The binder covers a face of coenzyme PQQ synthesis protein D (PqqD) from Bacillaceae that is built from helices, short strands and connecting loops, with acidic side chains scattered among hydrophobic ones. All structures and binding effects here are computed rather than measured, so they may be mistaken.

Target: MSLKCECAKNINIVEIDNEWIIMDTENFTVTKVNAIGAYILEEVRGQRELEDIICNIADNYDVDLNTARSDVLIFLEELKGIGLIKNGRA

Starting antibody Fv: VH: EVQLQQSGAELVRAGSSVKMSCKASGYTSTSSRMNWVKQRPGQGLEWIGYIIPSNGETKYNEKFKGKTTLTVDKSSSTAYMQLRSLTSEDSAVYFCARREKSFWAPPTEYWGQGTTLTVSS VL: DISMTQGTSSLSARLGDRVTISCRASQDTNRWLNWYQQKPDGTVSLLIYYKSQLASGVPSRFSGSGSGTDYSLTISTLEQEDIATYFCQQTYNSTRTFGGGTKLEIK

Backbone model:
């Protein structure tokens, strides 16, 4: 399966007081995430390959690769469910 | 509560090997890496490598390849570090450290109390 | 490997002072920059991760910042319990490296 994802358009990612806020200016929603969630979304917006994102998270958060993959994919499905990302074309 | 209990101080001869332990107690994720860190007297910290307790996978700082072997015993929740061909450069305090799963929350990082290794001529 | 330099090995400050400890990386760490505290008894704890995020249980008087390859740890109001050695650490590449440490003393 392709691991390509795209960030929805009109998304602003802002750090305020050590909190990360994702503003969707098309649907007028605000979503709070932690630093790693913001990192994932910024990397997806920058069109980074999903496997590279997963590897970096495993290395920097001291978890095995399979655990990192599972958690990242679950997070992306949650973001997809609220319209912040969508499946990209390969 | 997670605690990392390291084995006691070691005094060993140059040229020999030593194996020290780090036992985890309390509930922890089996996917979290166990890191090992060296600190020579009066000096900074140096990362040695890690081992993943659930599957035994390792990664080493290139400087410590050949010197160091990391292993785990999953049944006792104990990680081991073996140092071989000991020299005075190996005299140091050695720490194990483990981060509680922090993917979606601020991390908690646990450090053992350190094992002091003294290598004598 | 990314080398980490803490140019000040020792720093003296008074209780209540604002203290800034500096760290420089040989290249951009892409925010994967941590700060550790080692108390005089040898106890090590994580203070800051991902350049600016407070680790669990860390007092809000601690903060982290950075621009380019330059990073800072700031203690807004120095307290007695903050006597320690502070290390920066990068985890961006596979070989994690620490700075040389900055020993903070009360004067």
């Amino acid at each position: 399966m392709s691991l390509k994802c795209e960030c929805a358009k009109n998304i602003n990612i802002v750090e305020i007081d050590n909190e990360w806020i994702i503003m969707d200016t098309e649907n007028f929603t605000v979503t709070k995430v932690n630093a790693i969630g913001a990192y994932i979304l910024e990397e997806v917006r920058g069109q980074r390959e999903l496997e590279d994102i997963i590897c970096n998270i495993a290395d920097n958060y001291d978890v095995d690769l399979n655990t990192a993959r599972s958690d990242v994919l679950i997070f992306l499905e949650e973001l997809k469910g609220i319209g912040l990302i969508k499946n990209g074309r390969a | 509560e997670v605690q990392l209990q390291q084995s006691g101080a070691e005094l060993v001869r140059a040229g020999s090997s030593v194996k020290m332990s780090c036992k985890a107690s309390g509930y922890t994720s089996t996917s979290s890496r166990m890191n090992w860190v060296k600190q020579r007297p009066g000096q900074g910290l140096e990362w040695i490598g890690y081992i993943i307790p659930s599957n035994g996978e390792t990664k080493y700082n290139e400087k410590f390849k050949g010197k160091t072997t990391l292993t785990v015993d999953k049944s006792s929740s104990t990680a081991y570090m073996q140092l071989r061909s000991l020299t005075s450069e190996d005299s140091a305090v050695y720490f194990c450290a483990r981060r509680e799963k922090s993917f979606w929350a601020p991390p908690t990082e646990y450090w053992g109390q350190g094992t002091t290794l003294t290598v004598s001529s | 490997d990314i080398s980490m330099t803490q140019g000040t090995s020792s720093l003296s400050a008074r209780l209540g002072d604002r203290v800034t400890i500096s760290c420089r990386a040989s290249q951009d760490t892409n925010r994967w920059l941590n700060w550790y505290q080692q108390k005089p008894d040898g106890t090590v704890s994580l203070l800051i991760y991902y350049k600016s995020q407070l680790a669990s249980g860390v007092p809000s008087r601690f903060s982290g910042s950075g621009s380019g390859t330059d990073y800072s740890l700031t203690i807004s109001t120095l307290e007695q319990e903050d006597i320690a050695t502070y290390f920066c650490q990068q985890t961006y590449n596979s070989t994690r490296t620490f700075g040389g440490g900055t020993k903070l003393e009360i004067k």

Numbering is sequential along each chain, not by an antibody scheme. Each step modifies the best design so far, called the template. Binder residues are labelled heavy-chain or light-chain, and unlabelled residues belong to the target.

## Step 1: heavy-chain S31->G

Heavy-chain S31 sits in CDR-H1. The starting design has no reliable modelled pose, so the serine has no contacts to describe. It would seem that S31->G leaves predicted affinity much higher, and this becomes the template. The glycine only grazes D64. Losing the side chain may let the loop approach the target, though so faint a contact cannot explain the gain.

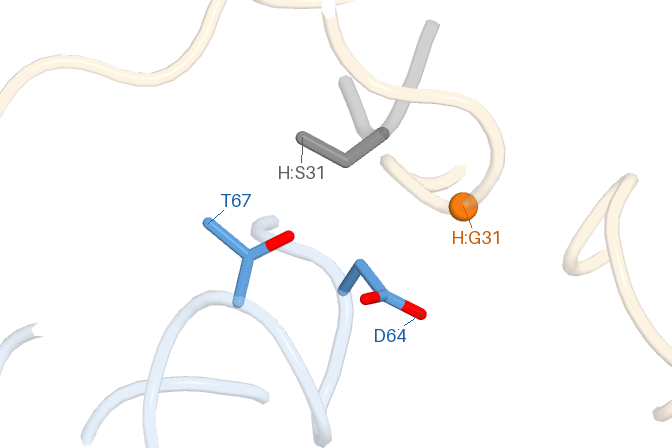
Heavy-chain S31->G with target D64 and T67, showing the old side chain in gray, the new in orange and target residues in blue. These views use one predicted model apiece and draw its polar contacts as dashes; the description keeps to bonds found in a majority of the models.

## Step 2: heavy-chain W104->Y

Heavy-chain W104, in CDR-H3, rests against D71, I74 and F75. The sequence containing W104->Y is predicted to bind far more loosely and is dropped. The complex no longer settles into a trustworthy pose. The smaller, more polar ring may cover this largely hydrophobic patch less well than the indole.

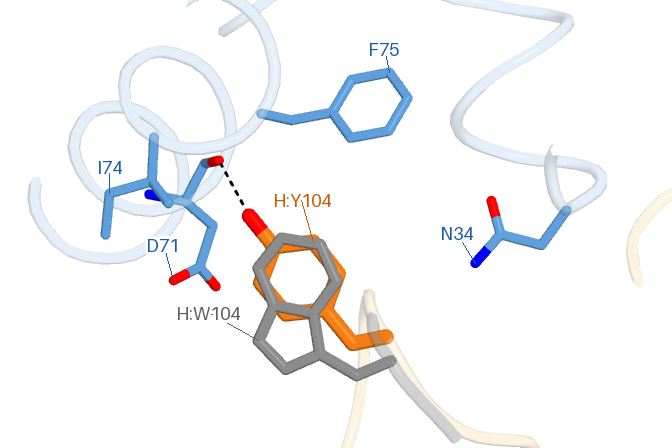
Heavy-chain W104->Y with target N34, D71, I74 and F75.

## Step 3: heavy-chain K101->R

Heavy-chain K101, also in CDR-H3, leans on T67. Carrying K101->R, the binder is expected to bind worse than the template, which stays. The arginine reaches Y61 and V63 and forms a salt bridge with D71, while heavy-chain G31 and R33 gain backbone hydrogen bonds to D64 and D62. However, heavy-chain P107 leaves Y61, and light-chain T91 loses its bond to the N60 backbone. The new charge pair apparently does not pay for the rearrangement.

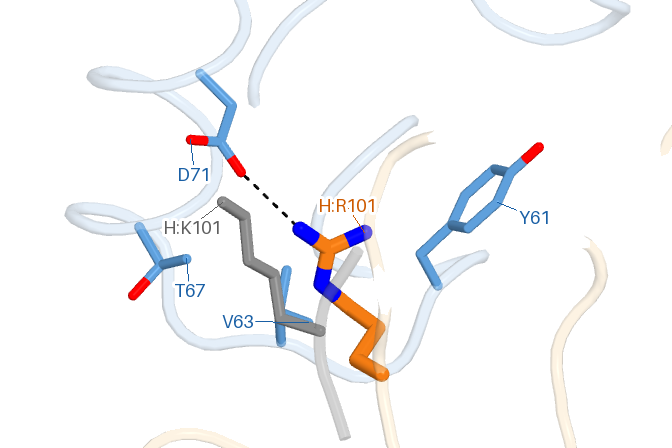
Heavy-chain K101->R with target Y61, V63, T67 and D71.

## Step 4: heavy-chain K101->Y

The same lysine, with its T67 contact, now gives way to an aromatic. In silico, K101->Y should raise affinity, and it joins the template. The tyrosine nestles against Y61, V63, T67 and D71 and hydrogen-bonds to D71. The backbone bonds to D62 and D64 appear again, but arginine produced those too. The likelier advantage is a ring that fills a partly hydrophobic site while still offering D71 a donor.

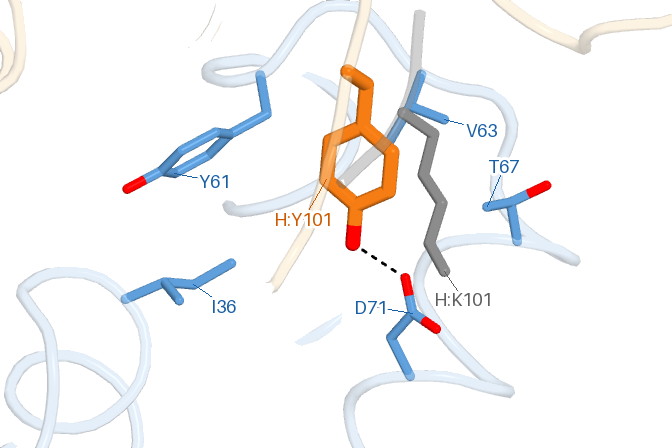
Heavy-chain K101->Y with target I36, Y61, V63, T67 and D71.

## Step 5: light-chain R31->I + T91->I

Light-chain R31 in CDR-L1 forms a salt bridge with E15, and light-chain T91 in CDR-L3 hydrogen-bonds to N60. The pair seems to leave predicted affinity lower and is not kept. Light-chain I31 finds no lasting contact, light-chain I91 simply lies against N60, and light-chain S52 loses a bond to N18. Giving up polar contacts is a plausible cost, but neither substitution can be blamed individually.

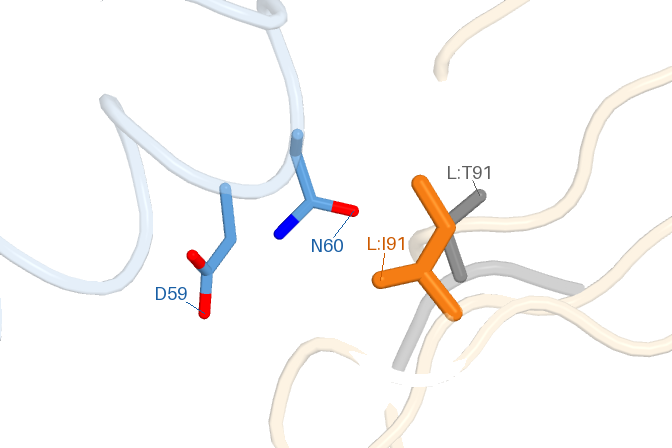
Light-chain T91->I with target D59 and N60.

## Step 6: heavy-chain R33->V

Heavy-chain R33 in CDR-H1 makes a salt bridge and a hydrogen bond with D59, touches D62 and pairs with the D62 backbone. The sequence containing R33->V binds more loosely in the model, so the template stands. Valine keeps the D62 contacts and adds V63 but cannot reach D59. In this template, that small hydrophobic gain probably fails to replace the D59 interactions.

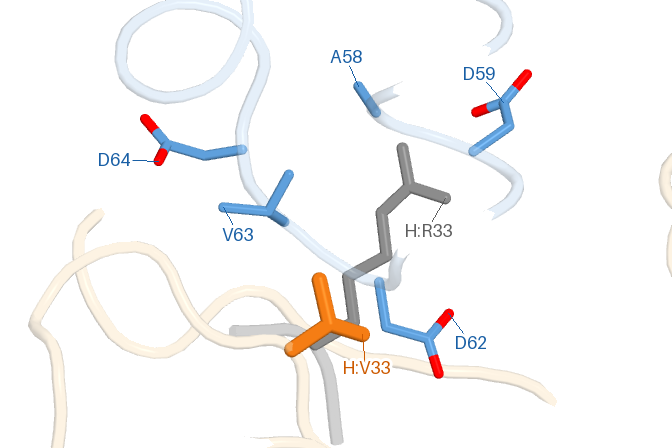
Heavy-chain R33->V with target A58, D59, D62, V63 and D64.

## Step 7: heavy-chain W104->E + light-chain Y50->Q

Heavy-chain W104 now lies against F75, and light-chain Y50 in CDR-L2 against A35. Carrying both substitutions, the binder is predicted to bind about like the template, which is retained. The glutamate only brushes N34, the glutamine hydrogen-bonds to Y61, and light-chain R31 trades E15 for Y39. The new bond might offset the lost ring, but the contacts do not really explain why removing tryptophan is tolerated here and not in step 2.

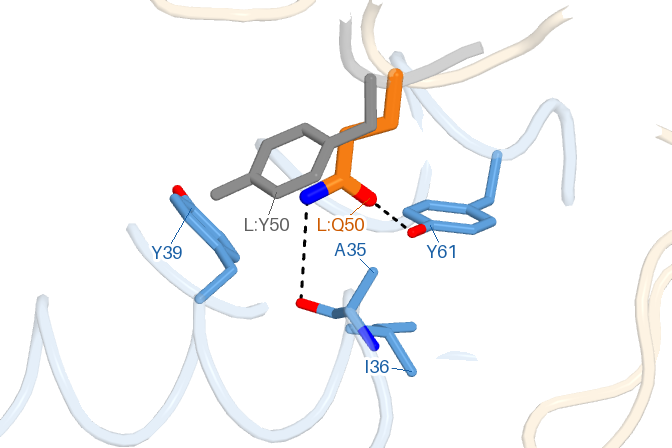
Light-chain Y50->Q with target A35, I36, Y39 and Y61.

## Step 8: heavy-chain Y101->W + light-chain Q53->A

Heavy-chain Y101 contacts Y61, V63, T67 and D71, while light-chain Q53 in CDR-L2 touches W20 and A35. In silico, the pair should make little difference to affinity, and it is not adopted. Tryptophan keeps a hydrogen bond to D71 and extends to I36, while alanine retains only W20. This fits a preference for an aromatic donor at heavy-chain 101, although opposing effects could be cancelling.

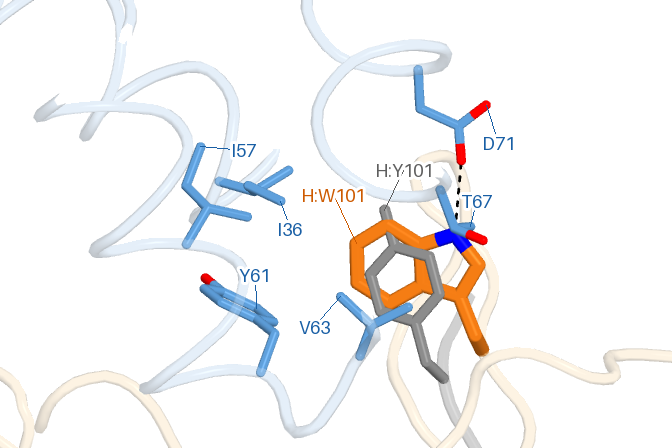
Heavy-chain Y101->W with target I36, I57, Y61, V63, T67 and D71.

## Step 9: light-chain T91->L

Light-chain T91 hydrogen-bonds to N60. It would seem that T91->L leaves predicted affinity about where it was, so threonine stays. Leucine sits against D59 and N60, and light-chain S94 gains a bond to D59. The threonine's bond thus looks replaceable. That casts some suspicion on light-chain R31->I in step 5, though branched isoleucine may also fit differently from leucine.

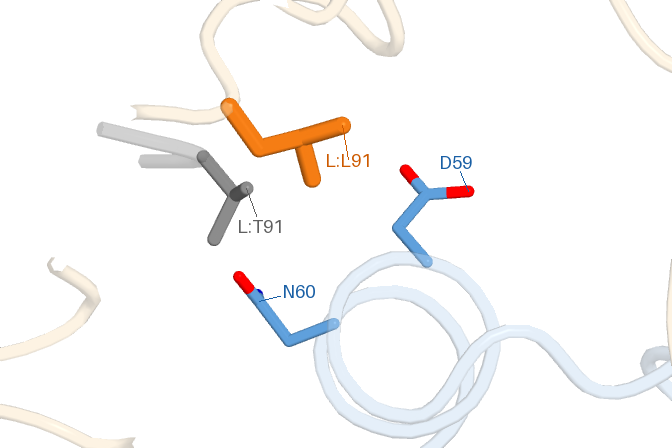
Light-chain T91->L with target D59 and N60.

## Step 10: heavy-chain G31->N + light-chain T91->H

Heavy-chain G31 pairs with the D64 backbone, and light-chain T91 bonds to N60. The sequence containing both substitutions is computed to bind more loosely and is set aside. Asparagine keeps the backbone pairing and adds a bond to T67, histidine bonds to the D59 and N60 backbones, and heavy-chain R99 slips off D62. The extra hydrogen bonds may not repay the cost of shedding water, but the contacts offer no clear explanation.

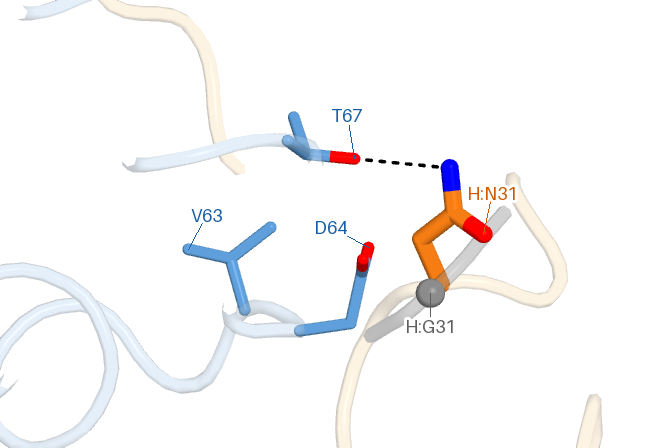
Heavy-chain G31->N with target V63, D64 and T67.

## Step 11: heavy-chain R33->L + Y50->D

Heavy-chain R33 engages D59 and D62, while heavy-chain Y50 in CDR-H2 only skims D59. Carrying this pair, the binder is expected to bind worse, and the template is unchanged. Leucine behaves like the earlier valine, contacting D62 and V63 but giving up D59. The new aspartate sits near the like-charged D62. Either could hurt, despite a new salt bridge from heavy-chain K59 to D59.

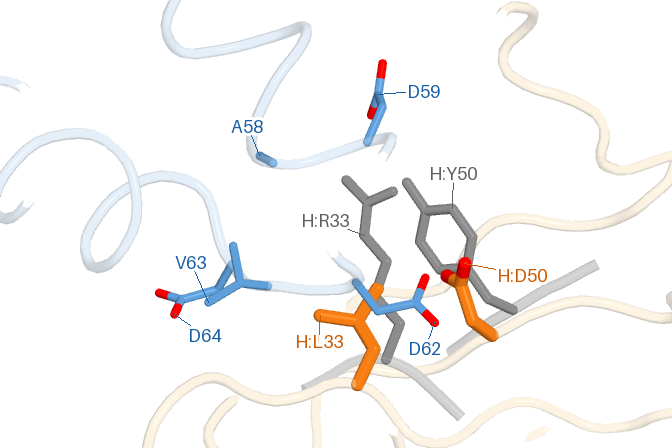
Heavy-chain R33->L + Y50->D with target A58, D59, D62, V63 and D64.

## Step 12: heavy-chain R33->E + R99->L

Heavy-chain R33 holds D59 and D62, and heavy-chain R99 in CDR-H3 bonds to the N60 backbone and touches D62. In silico, the pair should raise affinity greatly, and it becomes the template.

Glutamate keeps the backbone pairing with D62 despite their like charges, and leucine lies against Y61 and D62. Further along CDR-H3, the heavy-chain S102 backbone gains bonds to N34 and Y61, and heavy-chain F103 pairs backbone to backbone with N34. Removing two bulky cations may let the loop seat better, outweighing the lost D59 salt bridge. Neither substitution is tested alone, so the credit belongs to the pair.

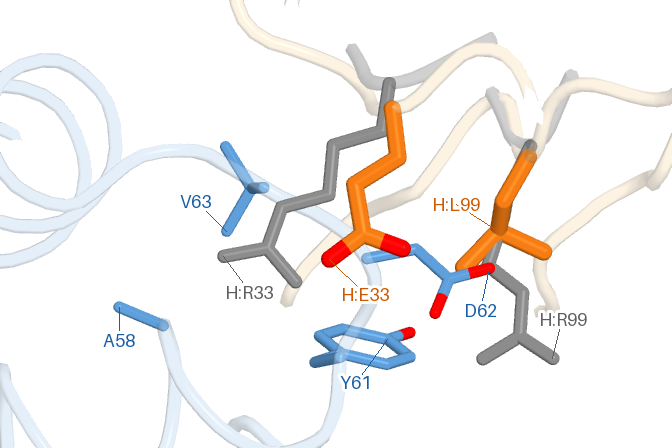
Heavy-chain R33->E + R99->L with target A58, Y61, D62 and V63, the old binder superimposed on the new pose.

## Step 13: heavy-chain E33->R + W104->Y

Heavy-chain E33 pairs with D62. Heavy-chain W104 now spans V33, F75, E78 and L79, hydrogen-bonds to E78 and pairs with the N34 backbone. These substitutions appear to leave predicted affinity far lower and are discarded. Arginine recovers the D59 salt bridge, but tyrosine keeps only a bond to E78, and heavy-chain S102 loses both backbone bonds. An unseated CDR-H3 is the likely cost, echoing step 2, though the arginine may contribute.

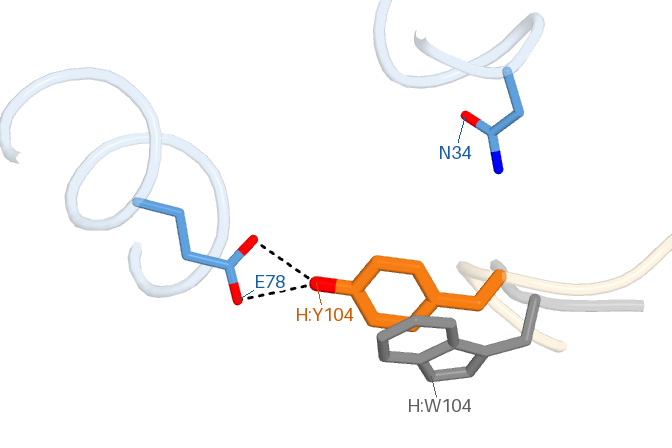
Heavy-chain W104->Y with target N34 and E78, the old binder superimposed on the new pose.

## Step 14: heavy-chain Y101->R + W104->F

Heavy-chain Y101 contacts Y61, V63 and D71, and heavy-chain W104 occupies its patch around F75. The sequence containing both substitutions is predicted to bind far more loosely and is not carried forward. Arginine again forms a salt bridge with D71. Phenylalanine preserves most of the tryptophan's contacts but misses L79 and cannot donate a bond to E78. Both plausibly contribute, since arginine already fared poorly at this position in step 3.

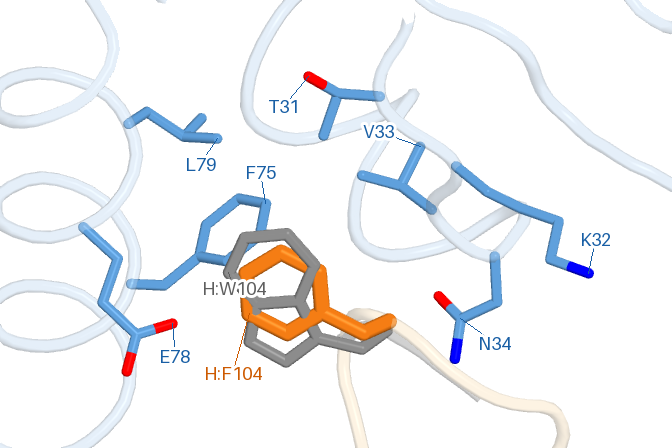
Heavy-chain W104->F with target T31, K32, V33, N34, F75, E78 and L79.

## Step 15: heavy-chain S54->N

Heavy-chain S54 in CDR-H2 has only glancing contact with D64. Carrying S54->N, the binder is expected to bind much like the template, so serine stays. Asparagine brushes D64 and T67 without gripping either, as might be expected at the rim of an interface.

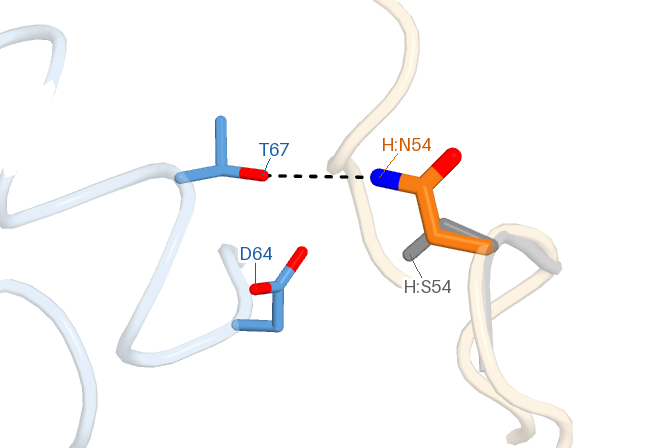
Heavy-chain S54->N with target D64 and T67.

## Step 16: heavy-chain S32->Q

Heavy-chain S32 in CDR-H1 lightly touches D62 and V63. In silico, S32->Q should not appreciably alter affinity, and it is left out. Glutamine makes the same faint contacts, suggesting that its extra length finds nothing to hold.

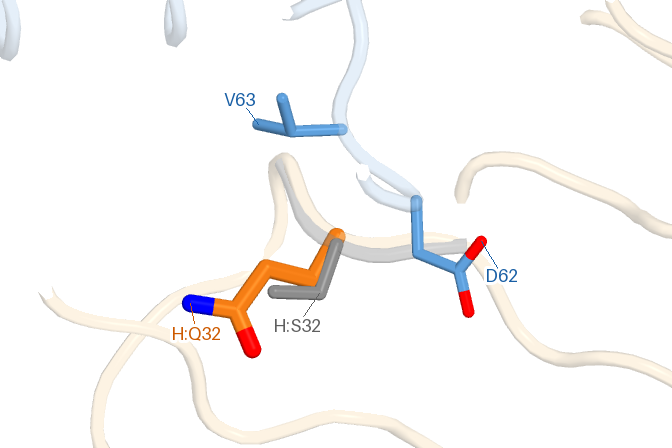
Heavy-chain S32->Q with target D62 and V63.

## Step 17: heavy-chain G31->R + L99->I

Heavy-chain G31 pairs with the D64 backbone, and heavy-chain L99 rests against Y61 and D62. It would seem that this pair leaves predicted affinity much lower, so the template stands. Arginine reaches D71 for a salt bridge, but the backbone pairings with D64 and D62 both disappear. Isoleucine keeps only Y61, which loses its contacts with heavy-chain S102 and F103. Either added bulk or altered branching could be prying the binder off this loop.

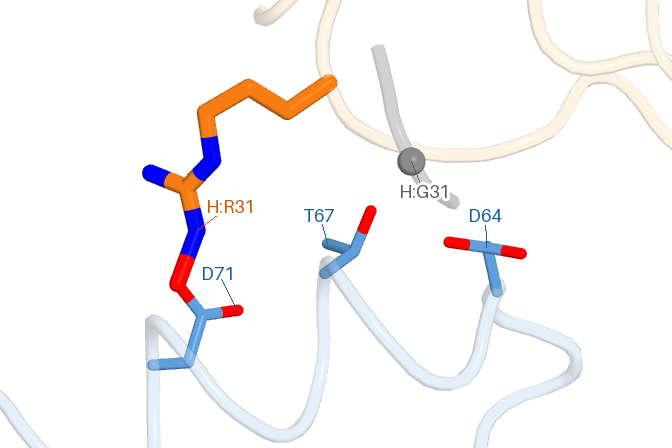
Heavy-chain G31->R with target D64, T67 and D71.

## The resulting design

The best design is the step 12 template, carrying heavy-chain S31->G + R33->E + R99->L + K101->Y and an unchanged light chain. It has a confidently modelled interface and is predicted to bind far better than the start.

Final sequence: VH: EVQLQQSGAELVRAGSSVKMSCKASGYTSTGSEMNWVKQRPGQGLEWIGYIIPSNGETKYNEKFKGKTTLTVDKSSSTAYMQLRSLTSEDSAVYFCARLEYSFWAPPTEYWGQGTTLTVSS VL: DISMTQGTSSLSARLGDRVTISCRASQDTNRWLNWYQQKPDGTVSLLIYYKSQLASGVPSRFSGSGSGTDYSLTISTLEQEDIATYFCQQTYNSTRTFGGGTKLEIK

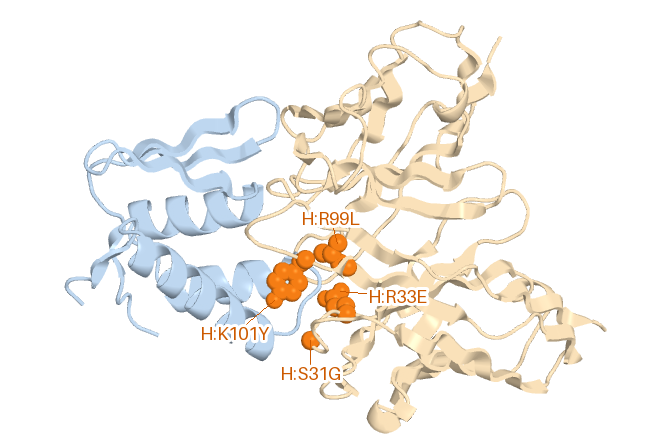
The whole final complex, with the target in pale blue, the binder in pale orange and side chains that differ from the start as orange spheres.

## What this target wants

The predictions favor an aromatic CDR-H3 anchored by backbone bonds to N34. Heavy-chain F103, never varied, sits among I36, I40, I57, Y61, V72 and F75. Heavy-chain 104 is best left as tryptophan, covering V33, F75 and L79 and bonding to E78, although one paired replacement was tolerated in an earlier template. Heavy-chain 101 suits an aromatic that can donate a hydrogen bond to D71.

Along the Y61 to D64 loop, the predictions favor close backbone pairing, with glycine at heavy-chain 31 and the combination of glutamate at 33 and leucine at 99. The light chain adds aromatic contacts around A35 and I36 and polar ones to D59, N60 and D62. Heavy-chain 32 and 54 and light-chain 91 each tolerate the single substitution tried alone, without benefit.

Avoid crowding heavy-chain 31, shrinking the ring at heavy-chain 104, or adding arginine simply because the surface is acidic. Every design that introduces a salt bridge to D71 is predicted to bind worse than its template.